# A nanobody against a Listeria YdhG-like protein

Our target is a YdhG-like domain-containing protein from Listeria, possibly just one domain of it. The site is a surface of strands and loops, with a helix contributing, where aromatic side chains lie among lysines.

Here is the target: MVETVDQYIACLETEEQHKWTMTFVAFMRENYPDFEEKISYQIPTFKFGQQYIAFSNAKTHFSVHTLDFELVLEMKNRLPRAKFGKGCVKMKFEDDDAIPELFKFCREIVVRNQIGM

And here is the starting nanobody: QVQLVESGGALVQPGGSLRLSCAASGFTIDEYDIRWYRQAPGKEREWVAGILIVFELTSYEDSVEGRFTISRDDARNTVYLQMNSLKPEDTAVYYCTKSLIGAESEADIDYWGQGTQVTVSS

Here is the predicted structure of the unmutated complex.
Amino acid sequence: MVETVDQYIACLETEEQHKWTMTFVAFMRENYPDFEEKISYQIPTFKFGQQYIAFSNAKTHFSVHTLDFELVLEMKNRLPRAKFGKGCVKMKFEDDDAIPELFKFCREIVVRNQIGM
Amino acid sequence: QVQLVESGGALVQPGGSLRLSCAASGFTIDEYDIRWYRQAPGKEREWVAGILIVFELTSYEDSVEGRFTISRDDARNTVYLQMNSLKPEDTAVYYCTKSLIGAESEADIDYWGQGTQVTVSS
Repeated sequence: MVETVDQYIACLETEEQHKWTMTFVAFMRENYPDFEEKISYQIPTFKFGQQYIAFSNAKTHFSVHTLDFELVLEMKNRLPRAKFGKGCVKMKFEDDDAIPELFKFCREIVVRNQIGM
Repeated sequence: QVQLVESGGALVQPGGSLRLSCAASGFTIDEYDIRWYRQAPGKEREWVAGILIVFELTSYEDSVEGRFTISRDDARNTVYLQMNSLKPEDTAVYYCTKSLIGAESEADIDYWGQGTQVTVSS
């Protein structure tokens, strides 16, 4: 069982998984160093208080997970090619032009959920 | 009131299969971290599998991955653990648990079911 985000990245099977995961992990490390970086549910997880952002890989898609379910609903209009669970945004690796919008999504999760810090 | 009721534990032979059910009441399972734990006689309790329905994620302890499958039926508010290729070391009391998403340890678990006994013996 992997215990660190760097171990998780080292075990990824494909170049697309590695690229997307490195991209989002680097984004979180650079912009939100105060977030606790850990492995939870066997995926990279970034937490600060009750704030939650996590990243997972499937064979063909990358997912961003959050507890901000209302923001996920808004993303349906902003990323029409994405697929959605209640707390996740799923994007095919081939749709890498969506990465800037997914960064914006991550920033919005942090901003919307930091009141009371 | 919150309840978790496990069922389906039995005596089975090695190589057999068993399906455990965890029926929830007093809350809906879709917004919580639902996990299976087990405890063998004389051993510490250990995590087995978990499901985060809102993330569409499942996760498994290494020794059960490929053999056990966690799933759900939202209409029945129930989580299942399908256990295939059972081994004597799978013998334990199996507990269903509920916690807030983000909980990392047993201390963070809100509620434990009563447990159901699984015995794998020839």

Every statement about binding here rests on computed scores and computed structures, with no experiment behind it. Numbering is sequential along each chain and follows no antibody scheme.

At the outset, the binder's CDR1 pairs Asp30 and Glu31 with target Lys86, while its Asp33 hydrogen-bonds to target Tyr41. CDR2 sets Phe55 against target Tyr52, His65, Thr66, Leu67 and Gly87, and CDR3 reaches target Lys38, Lys47, Tyr52 and Leu67. Each trial makes replacements in the best binder so far, which we call the reference.

## CDR1 and its neighbours around target Lys86 and Tyr41

Trial 1 is Glu31→Leu/Ile34→Met, and predicted binding is weaker. In the reference, Glu31 lies against target Phe69 and forms a salt bridge with Lys86, while binder Ile34 only grazes target Tyr41. The variant cannot be placed reliably, but leucine has no charge to offer a lysine, which may matter.

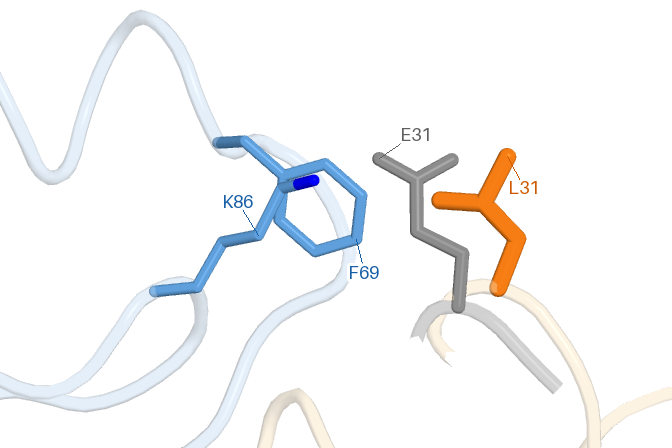
Glu31→Leu beside target Phe69 and Lys86, with the old side chain gray, the new one orange and target residues blue. In every panel, a dashed line is a polar contact in that particular model; the text counts only contacts that most of the models share.

Trial 2, Leu52→Trp/Phe55→His/Ser59→Arg, is inferior by the score. In CDR2, Leu52 and Ser59 rest on target Tyr41, and the serine hydrogen-bonds to target Gln42. With no dependable new model, we can only suspect that larger side chains crowd this loop, or that histidine is too polar to stand in for Phe55.

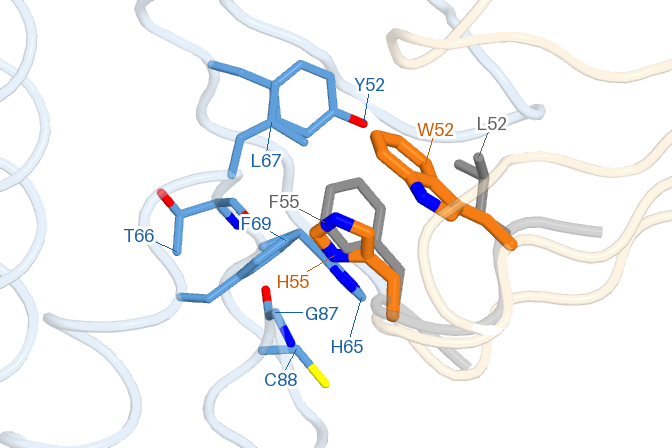
Phe55→His and Leu52→Trp, with target Tyr52, His65, Thr66 and Leu67.

With Glu31→Leu/Gly102→Asp/Glu104→Asp, trial 3 weakens predicted binding. In the reference CDR3, the Gly102 backbone hydrogen-bonds to target Lys47, and Glu104 leans on target Lys38. The new arrangement is uncertain, and we cannot separate the CDR3 changes from the missing acid at binder position 31.

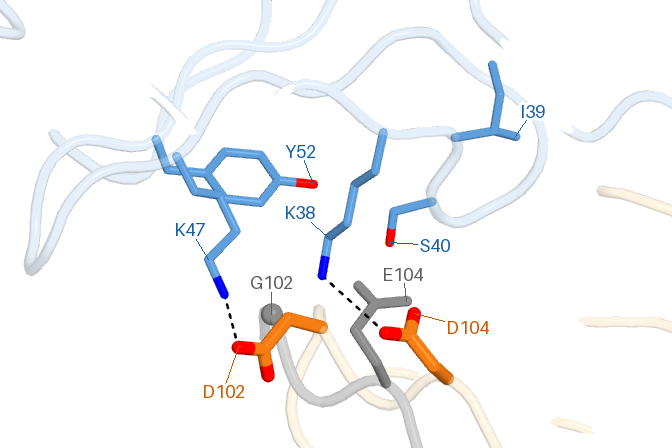
Glu104→Asp and Gly102→Asp near target Lys38, Ser40 and Lys47.

Trial 4 brings Glu31→Trp/Asp33→Leu/Gly102→Tyr, and predicted binding is far weaker. No convincing complex emerges. Tryptophan cannot form the salt bridge to target Lys86, and a leucine side chain cannot hydrogen-bond to target Tyr41, so trading polar partners for bulk is a plausible cause.

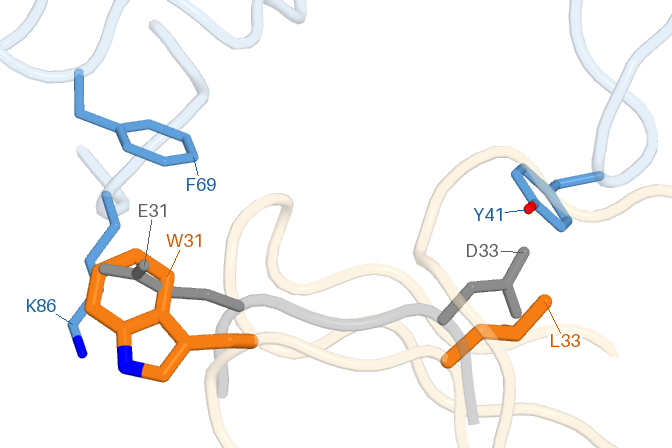
Glu31→Trp and Asp33→Leu with target Tyr41, Phe69 and Lys86.

Gly50→Thr/Ile51→Val/Ser59→Asp, in trial 5, is far inferior by the score. These CDR2 positions all meet target Tyr41: Gly50 lightly, Ile51 through a backbone hydrogen bond, and Ser59 by packing. The variant's placement is unresolved; perhaps the replacements disturb how the loop sits against that ring.

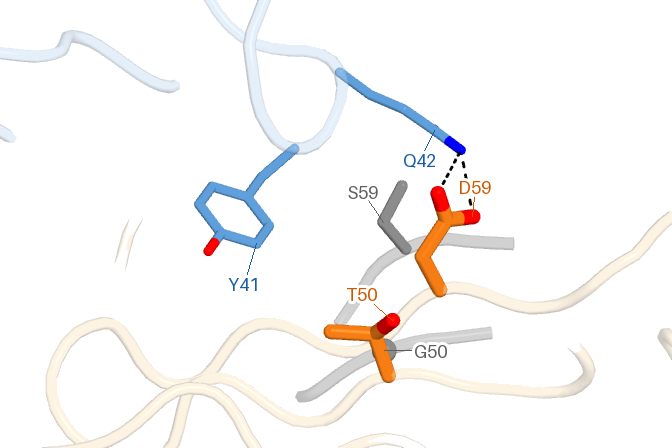
Ser59→Asp and Gly50→Thr beside target Tyr41 and Gln42.

In trial 7's predecessor, trial 6, Glu31→Leu/Ile101→Val/Gly102→Thr gives weaker predicted binding. Binder Ile101 covers target Tyr52 and Leu67, and valine has less reach. The acid at 31 and the flexible glycine at 102 go too, and without a trustworthy model the cause stays open.

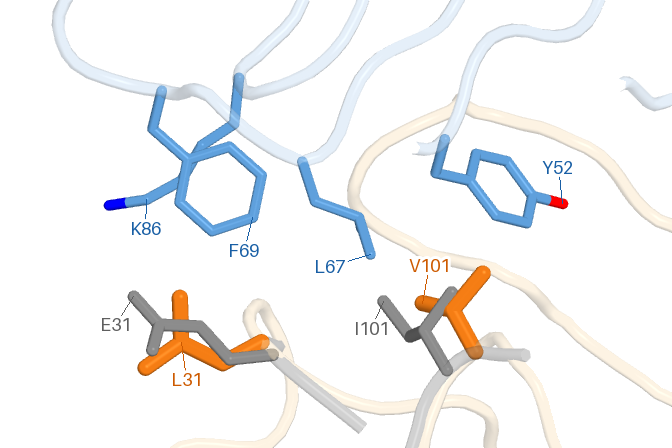
Glu31→Leu and Ile101→Val with target Tyr52, Leu67, Phe69 and Lys86.

Trial 7, Asp30→Glu/Arg35→Trp/Ser59→Met, leaves predicted binding much weaker. Glutamate keeps the charge that pairs with target Lys86, but methionine is a poor substitute in the hydrogen bond to target Gln42. Tryptophan adds bulk where CDR1's Arg35 skims target Tyr41. The modelled complex is too uncertain to choose among these changes, and the starting design remains our reference.

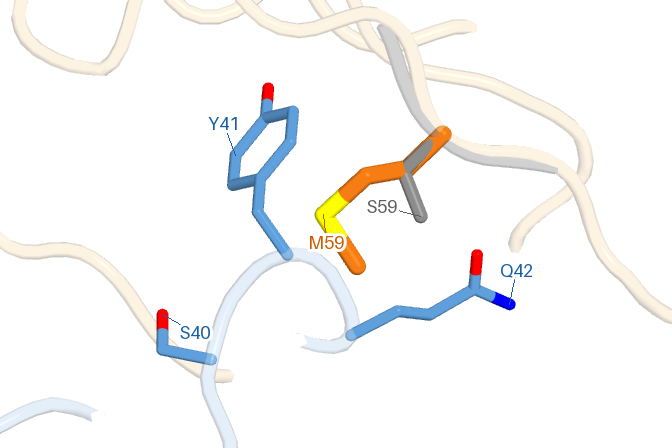
Ser59→Met near target Ser40, Tyr41 and Gln42, with the variant laid onto the reference pose.

## CDR2 and the surface around target His65

Trial 8 is Asp33→Ser/Phe55→Trp/Glu104→Asp, and predicted binding is stronger. Binder Ser33 keeps the packing and hydrogen bond with target Tyr41. Trp55 retains most of the phenylalanine's partners, gives up target Leu67 and reaches Ile43 and Ala54. Its ring NH, which phenylalanine lacks, allows a hydrogen bond to the target Thr66 backbone.

Where Glu104 simply touches target Lys38, Asp104 forms a salt bridge and also hydrogen-bonds to target Ser40. These gains apparently outweigh binder Glu31 leaving target Phe69, and binder Ser59 leaving target Tyr41 and Gln42. We cannot credit any one replacement, and all three pass into the new reference.

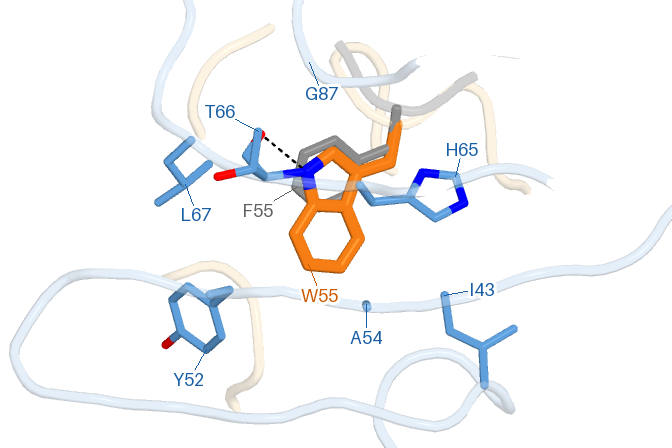
Phe55→Trp among target Ile43, Tyr52, Ala54, His65 and Thr66.

Val54→Ile/Trp55→Phe/Gly102→Phe makes trial 9 far inferior by the score. Binder Val54 sits against target Phe69 and Lys86, with a backbone hydrogen bond to Gly87. No reliable pose shows what follows, but restoring Phe55 removes a hydrogen-bond donor, and added bulk at 54 or 102 may compound that.

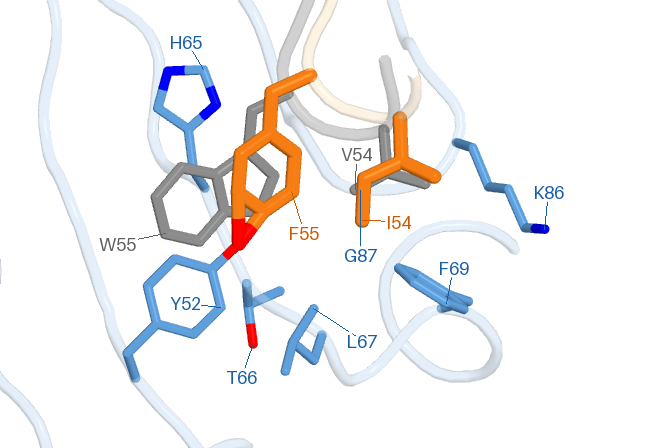
Trp55→Phe and Val54→Ile with target His65, Thr66, Phe69 and Lys86.

Trial 10, Gly50→Tyr/Gly102→Pro/Asp104→Tyr, has weaker predicted binding. Binder Tyr50 gains packing on target Tyr41 and a hydrogen bond to its backbone, and Pro102 meets target Tyr41, Tyr52 and Leu67. But Tyr104 merely rests on target Ser40, without the aspartate's salt bridge or hydrogen bond, and binder Ser33 loses its packing. The new contacts seem not to repay those losses.

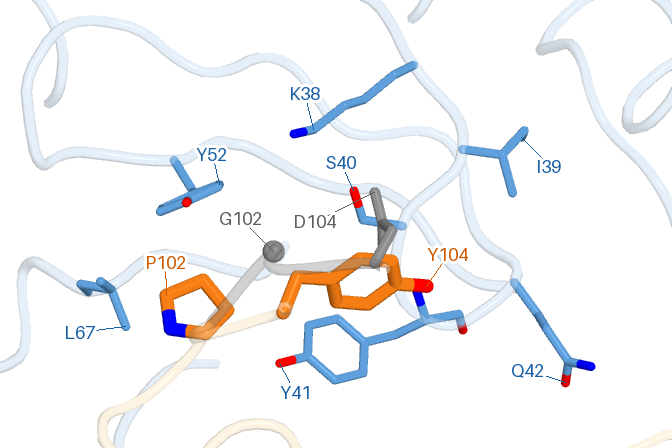
Asp104→Tyr and Gly102→Pro near target Lys38, Ser40, Tyr41 and Tyr52.

For trial 11, Arg35→Gly/Leu52→Trp/Leu57→Val, predicted binding is far weaker. All three original side chains touch target Tyr41, and Leu57 also meets target Ile43. The variant has no clear placement, though shrinking two side chains while enlarging the third could spoil the fit around the tyrosine.

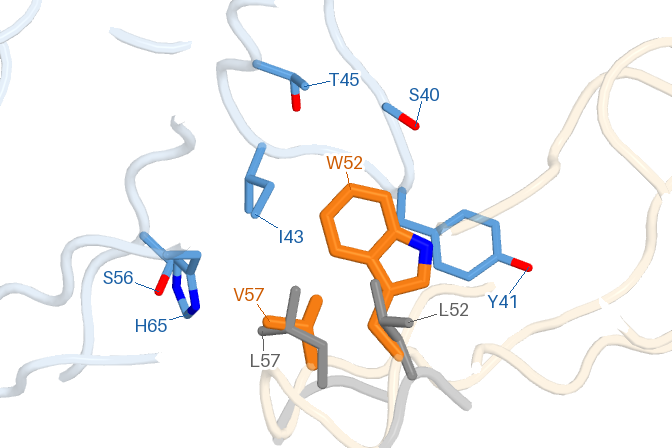
Leu52→Trp and Leu57→Val with target Tyr41, Ile43 and His65.

Trial 12 makes Asp30→Tyr/Trp55→Glu and is far inferior by the score. It removes a charged partner of target Lys86 along with the broad ring beside target His65. We get no credible complex, and burying a carboxylate in the ring's place would probably be costly.

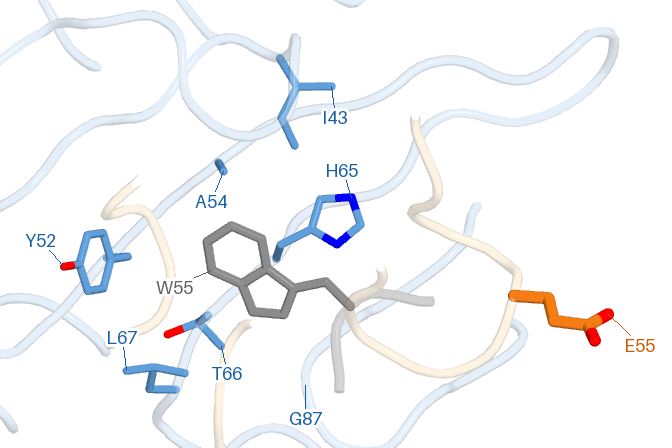
Trp55→Glu among target Ile43, Tyr52 and His65, with the variant laid onto the reference pose.

With Trp55→Ser/Ile101→Asp in trial 13, predicted binding is much weaker. Serine is too small to span the tryptophan's surface. Binder Ile101, which touches target Leu67 and hydrogen-bonds through its backbone to target Tyr52, becomes charged. Either change could contribute, and the new contacts cannot be established.

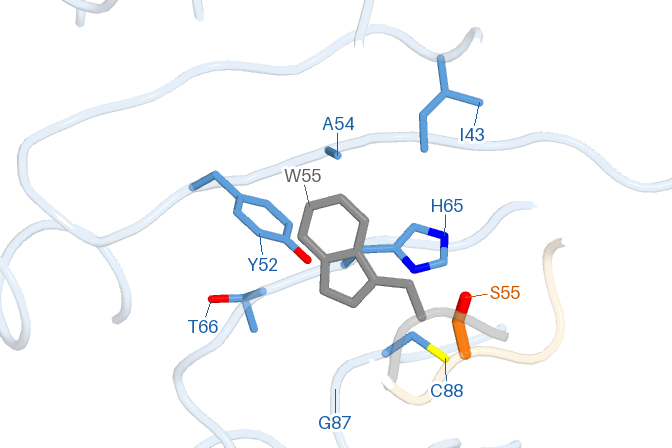
Trp55→Ser with target Ile43, Tyr52, His65 and Thr66.

## CDR3 and the surrounding contacts

Trial 14, Glu56→Asp/Ile101→Met/Gly102→Thr, is inferior by the score. In CDR2, Asp56 preserves the salt bridge to target Lys90. Met101 lies against target Tyr52 and Leu67, and Thr102 adds packing on that tyrosine. The backbone hydrogen bond from binder position 101 is gone, but otherwise the contacts do little to explain the result.

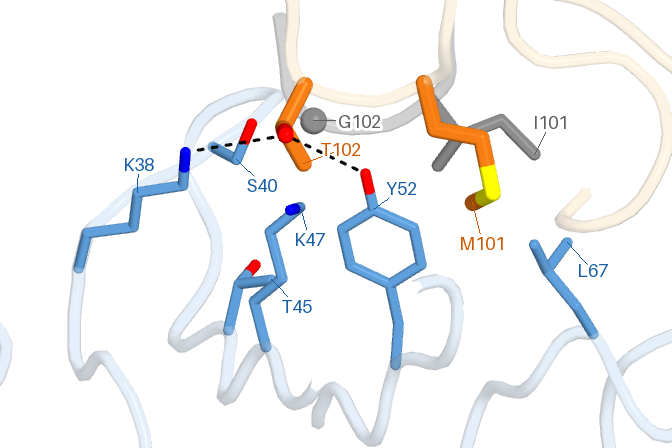
Gly102→Thr and Ile101→Met near target Lys47, Tyr52 and Leu67.

Asp30→Gly/Asp104→Ser weakens predicted binding in trial 15. The aspartates form salt bridges with target Lys86 and Lys38, respectively, and neither new residue holds a steady contact. Although binder Ile101 gains packing on target Tyr52, the result suggests that at least one of these acids is valuable.

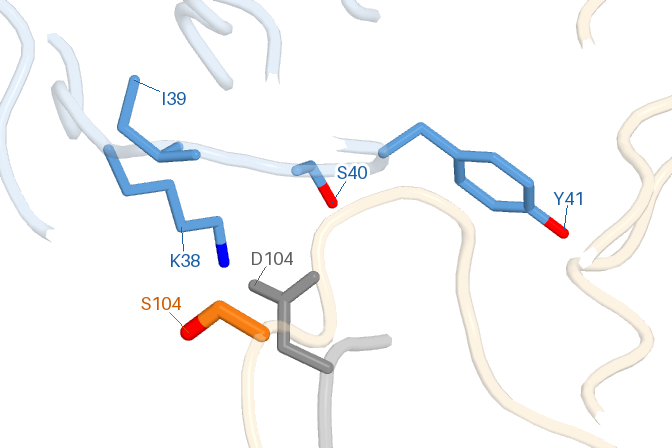
Asp104→Ser beside target Lys38 and Ser40.

Trial 16 is Val54→Ala/Ile101→Asn, and predicted binding is far stronger. Binder Ala54 keeps the valine's packing on target Phe69 and Lys86 and its backbone hydrogen bond with Gly87. Asn101 exchanges the isoleucine's contacts for a hydrogen bond to target Gln50. Elsewhere, binder Asp30, Glu31 and Ser59 gain packing on target Lys86, Phe69 and Tyr41, respectively.

Perhaps the smaller alanine lets the loops settle while the neutral amide finds a suitable polar partner. Neither replacement is tested alone, and both enter the new reference.

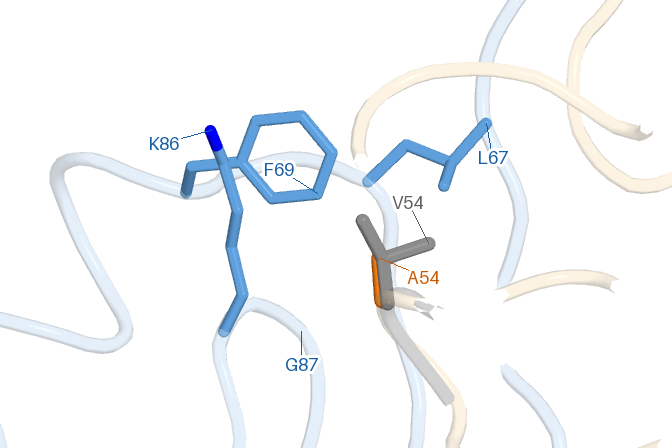
Val54→Ala with target Leu67, Phe69, Lys86 and Gly87.

In trial 17, Ser33→Trp/Gly50→Val is inferior by the score. Binder Trp33 touches target Tyr41 without the serine's hydrogen bond, and Val50, like glycine, hardly reaches that ring. Contacts appear with target His65, Gly85 and Tyr52, but binder Asp30 loses target Lys86 and binder Glu31 leaves target Phe69. The added bulk may displace CDR1.

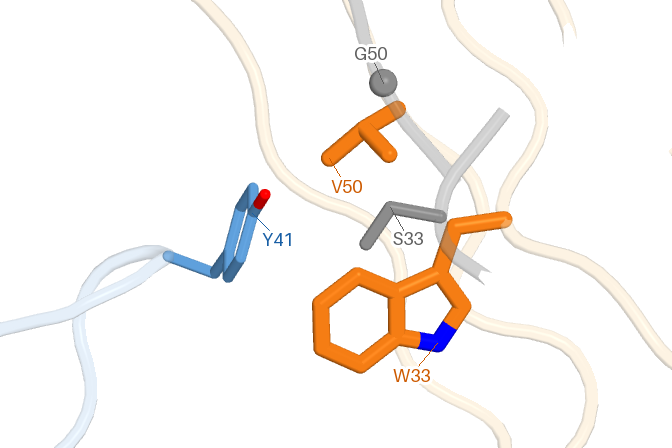
Ser33→Trp and Gly50→Val beside target Tyr41.

Trial 18, Asp30→Glu/Leu57→His/Asn101→His, gives weaker predicted binding. Binder Glu30 touches target Lys86 without a salt bridge, and His101 trades the hydrogen bond to target Gln50 for packing on Leu67. Binder His57 and Arg35 gain hydrogen bonds to target Tyr41, while binder Ile51 loses its own. The new polar contacts seem a poor exchange for the old.

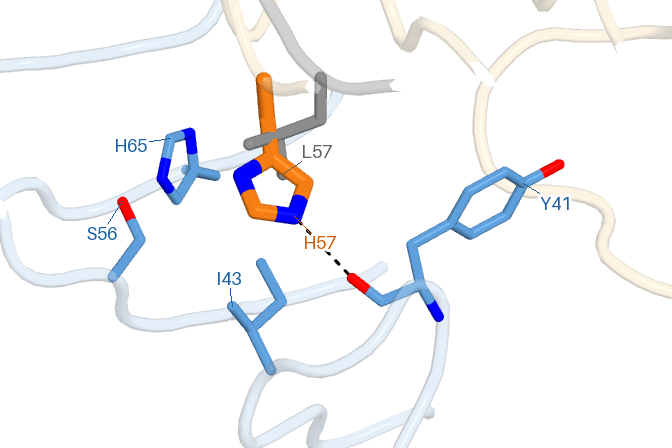
Leu57→His with target Tyr41, Ile43 and His65.

## The whole interface

The best design comes from trial 16. It carries Asp33→Ser/Val54→Ala/Phe55→Trp/Ile101→Asn/Glu104→Asp, with a confidently modelled interface and far stronger predicted binding than the start.

Here is its sequence: QVQLVESGGALVQPGGSLRLSCAASGFTIDEYSIRWYRQAPGKEREWVAGILIAWELTSYEDSVEGRFTISRDDARNTVYLQMNSLKPEDTAVYYCTKSLNGADSEADIDYWGQGTQVTVSS

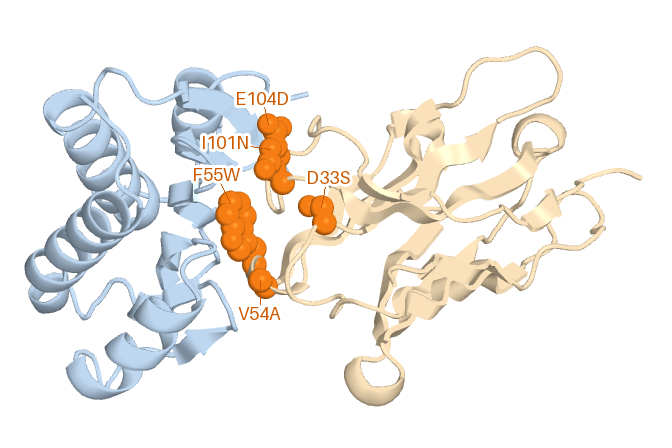
The final complex, with the target pale blue, the binder pale orange and side chains that differ from the start as orange spheres.

So what does this target want? Replacements always come in groups here, so single-position preferences are inferences. In CDR2, the predictions favor a large aromatic at 55, with tryptophan covering the surface around target His65 and hydrogen-bonding to the Thr66 backbone. Beside it, they favor a small alanine at 54.

They also favor acids facing the lysines: binder Asp30 and Glu31 for target Lys86, Glu56 for target Lys90, and Asp104 for target Lys38 and, in the final model, Lys47. Around target Tyr41, they favor a small hydrogen-bonding residue at binder position 33, leucines at 52 and 57, and serine at 59. At binder position 101, a neutral amide appears to suit target Gln50.

What they disfavor are combinations that strip away those acids, put a small or charged residue at 55, bring bulk to 33 or 52, or replace the binder's glycines at 50 and 102, even when the model shows new contacts in return.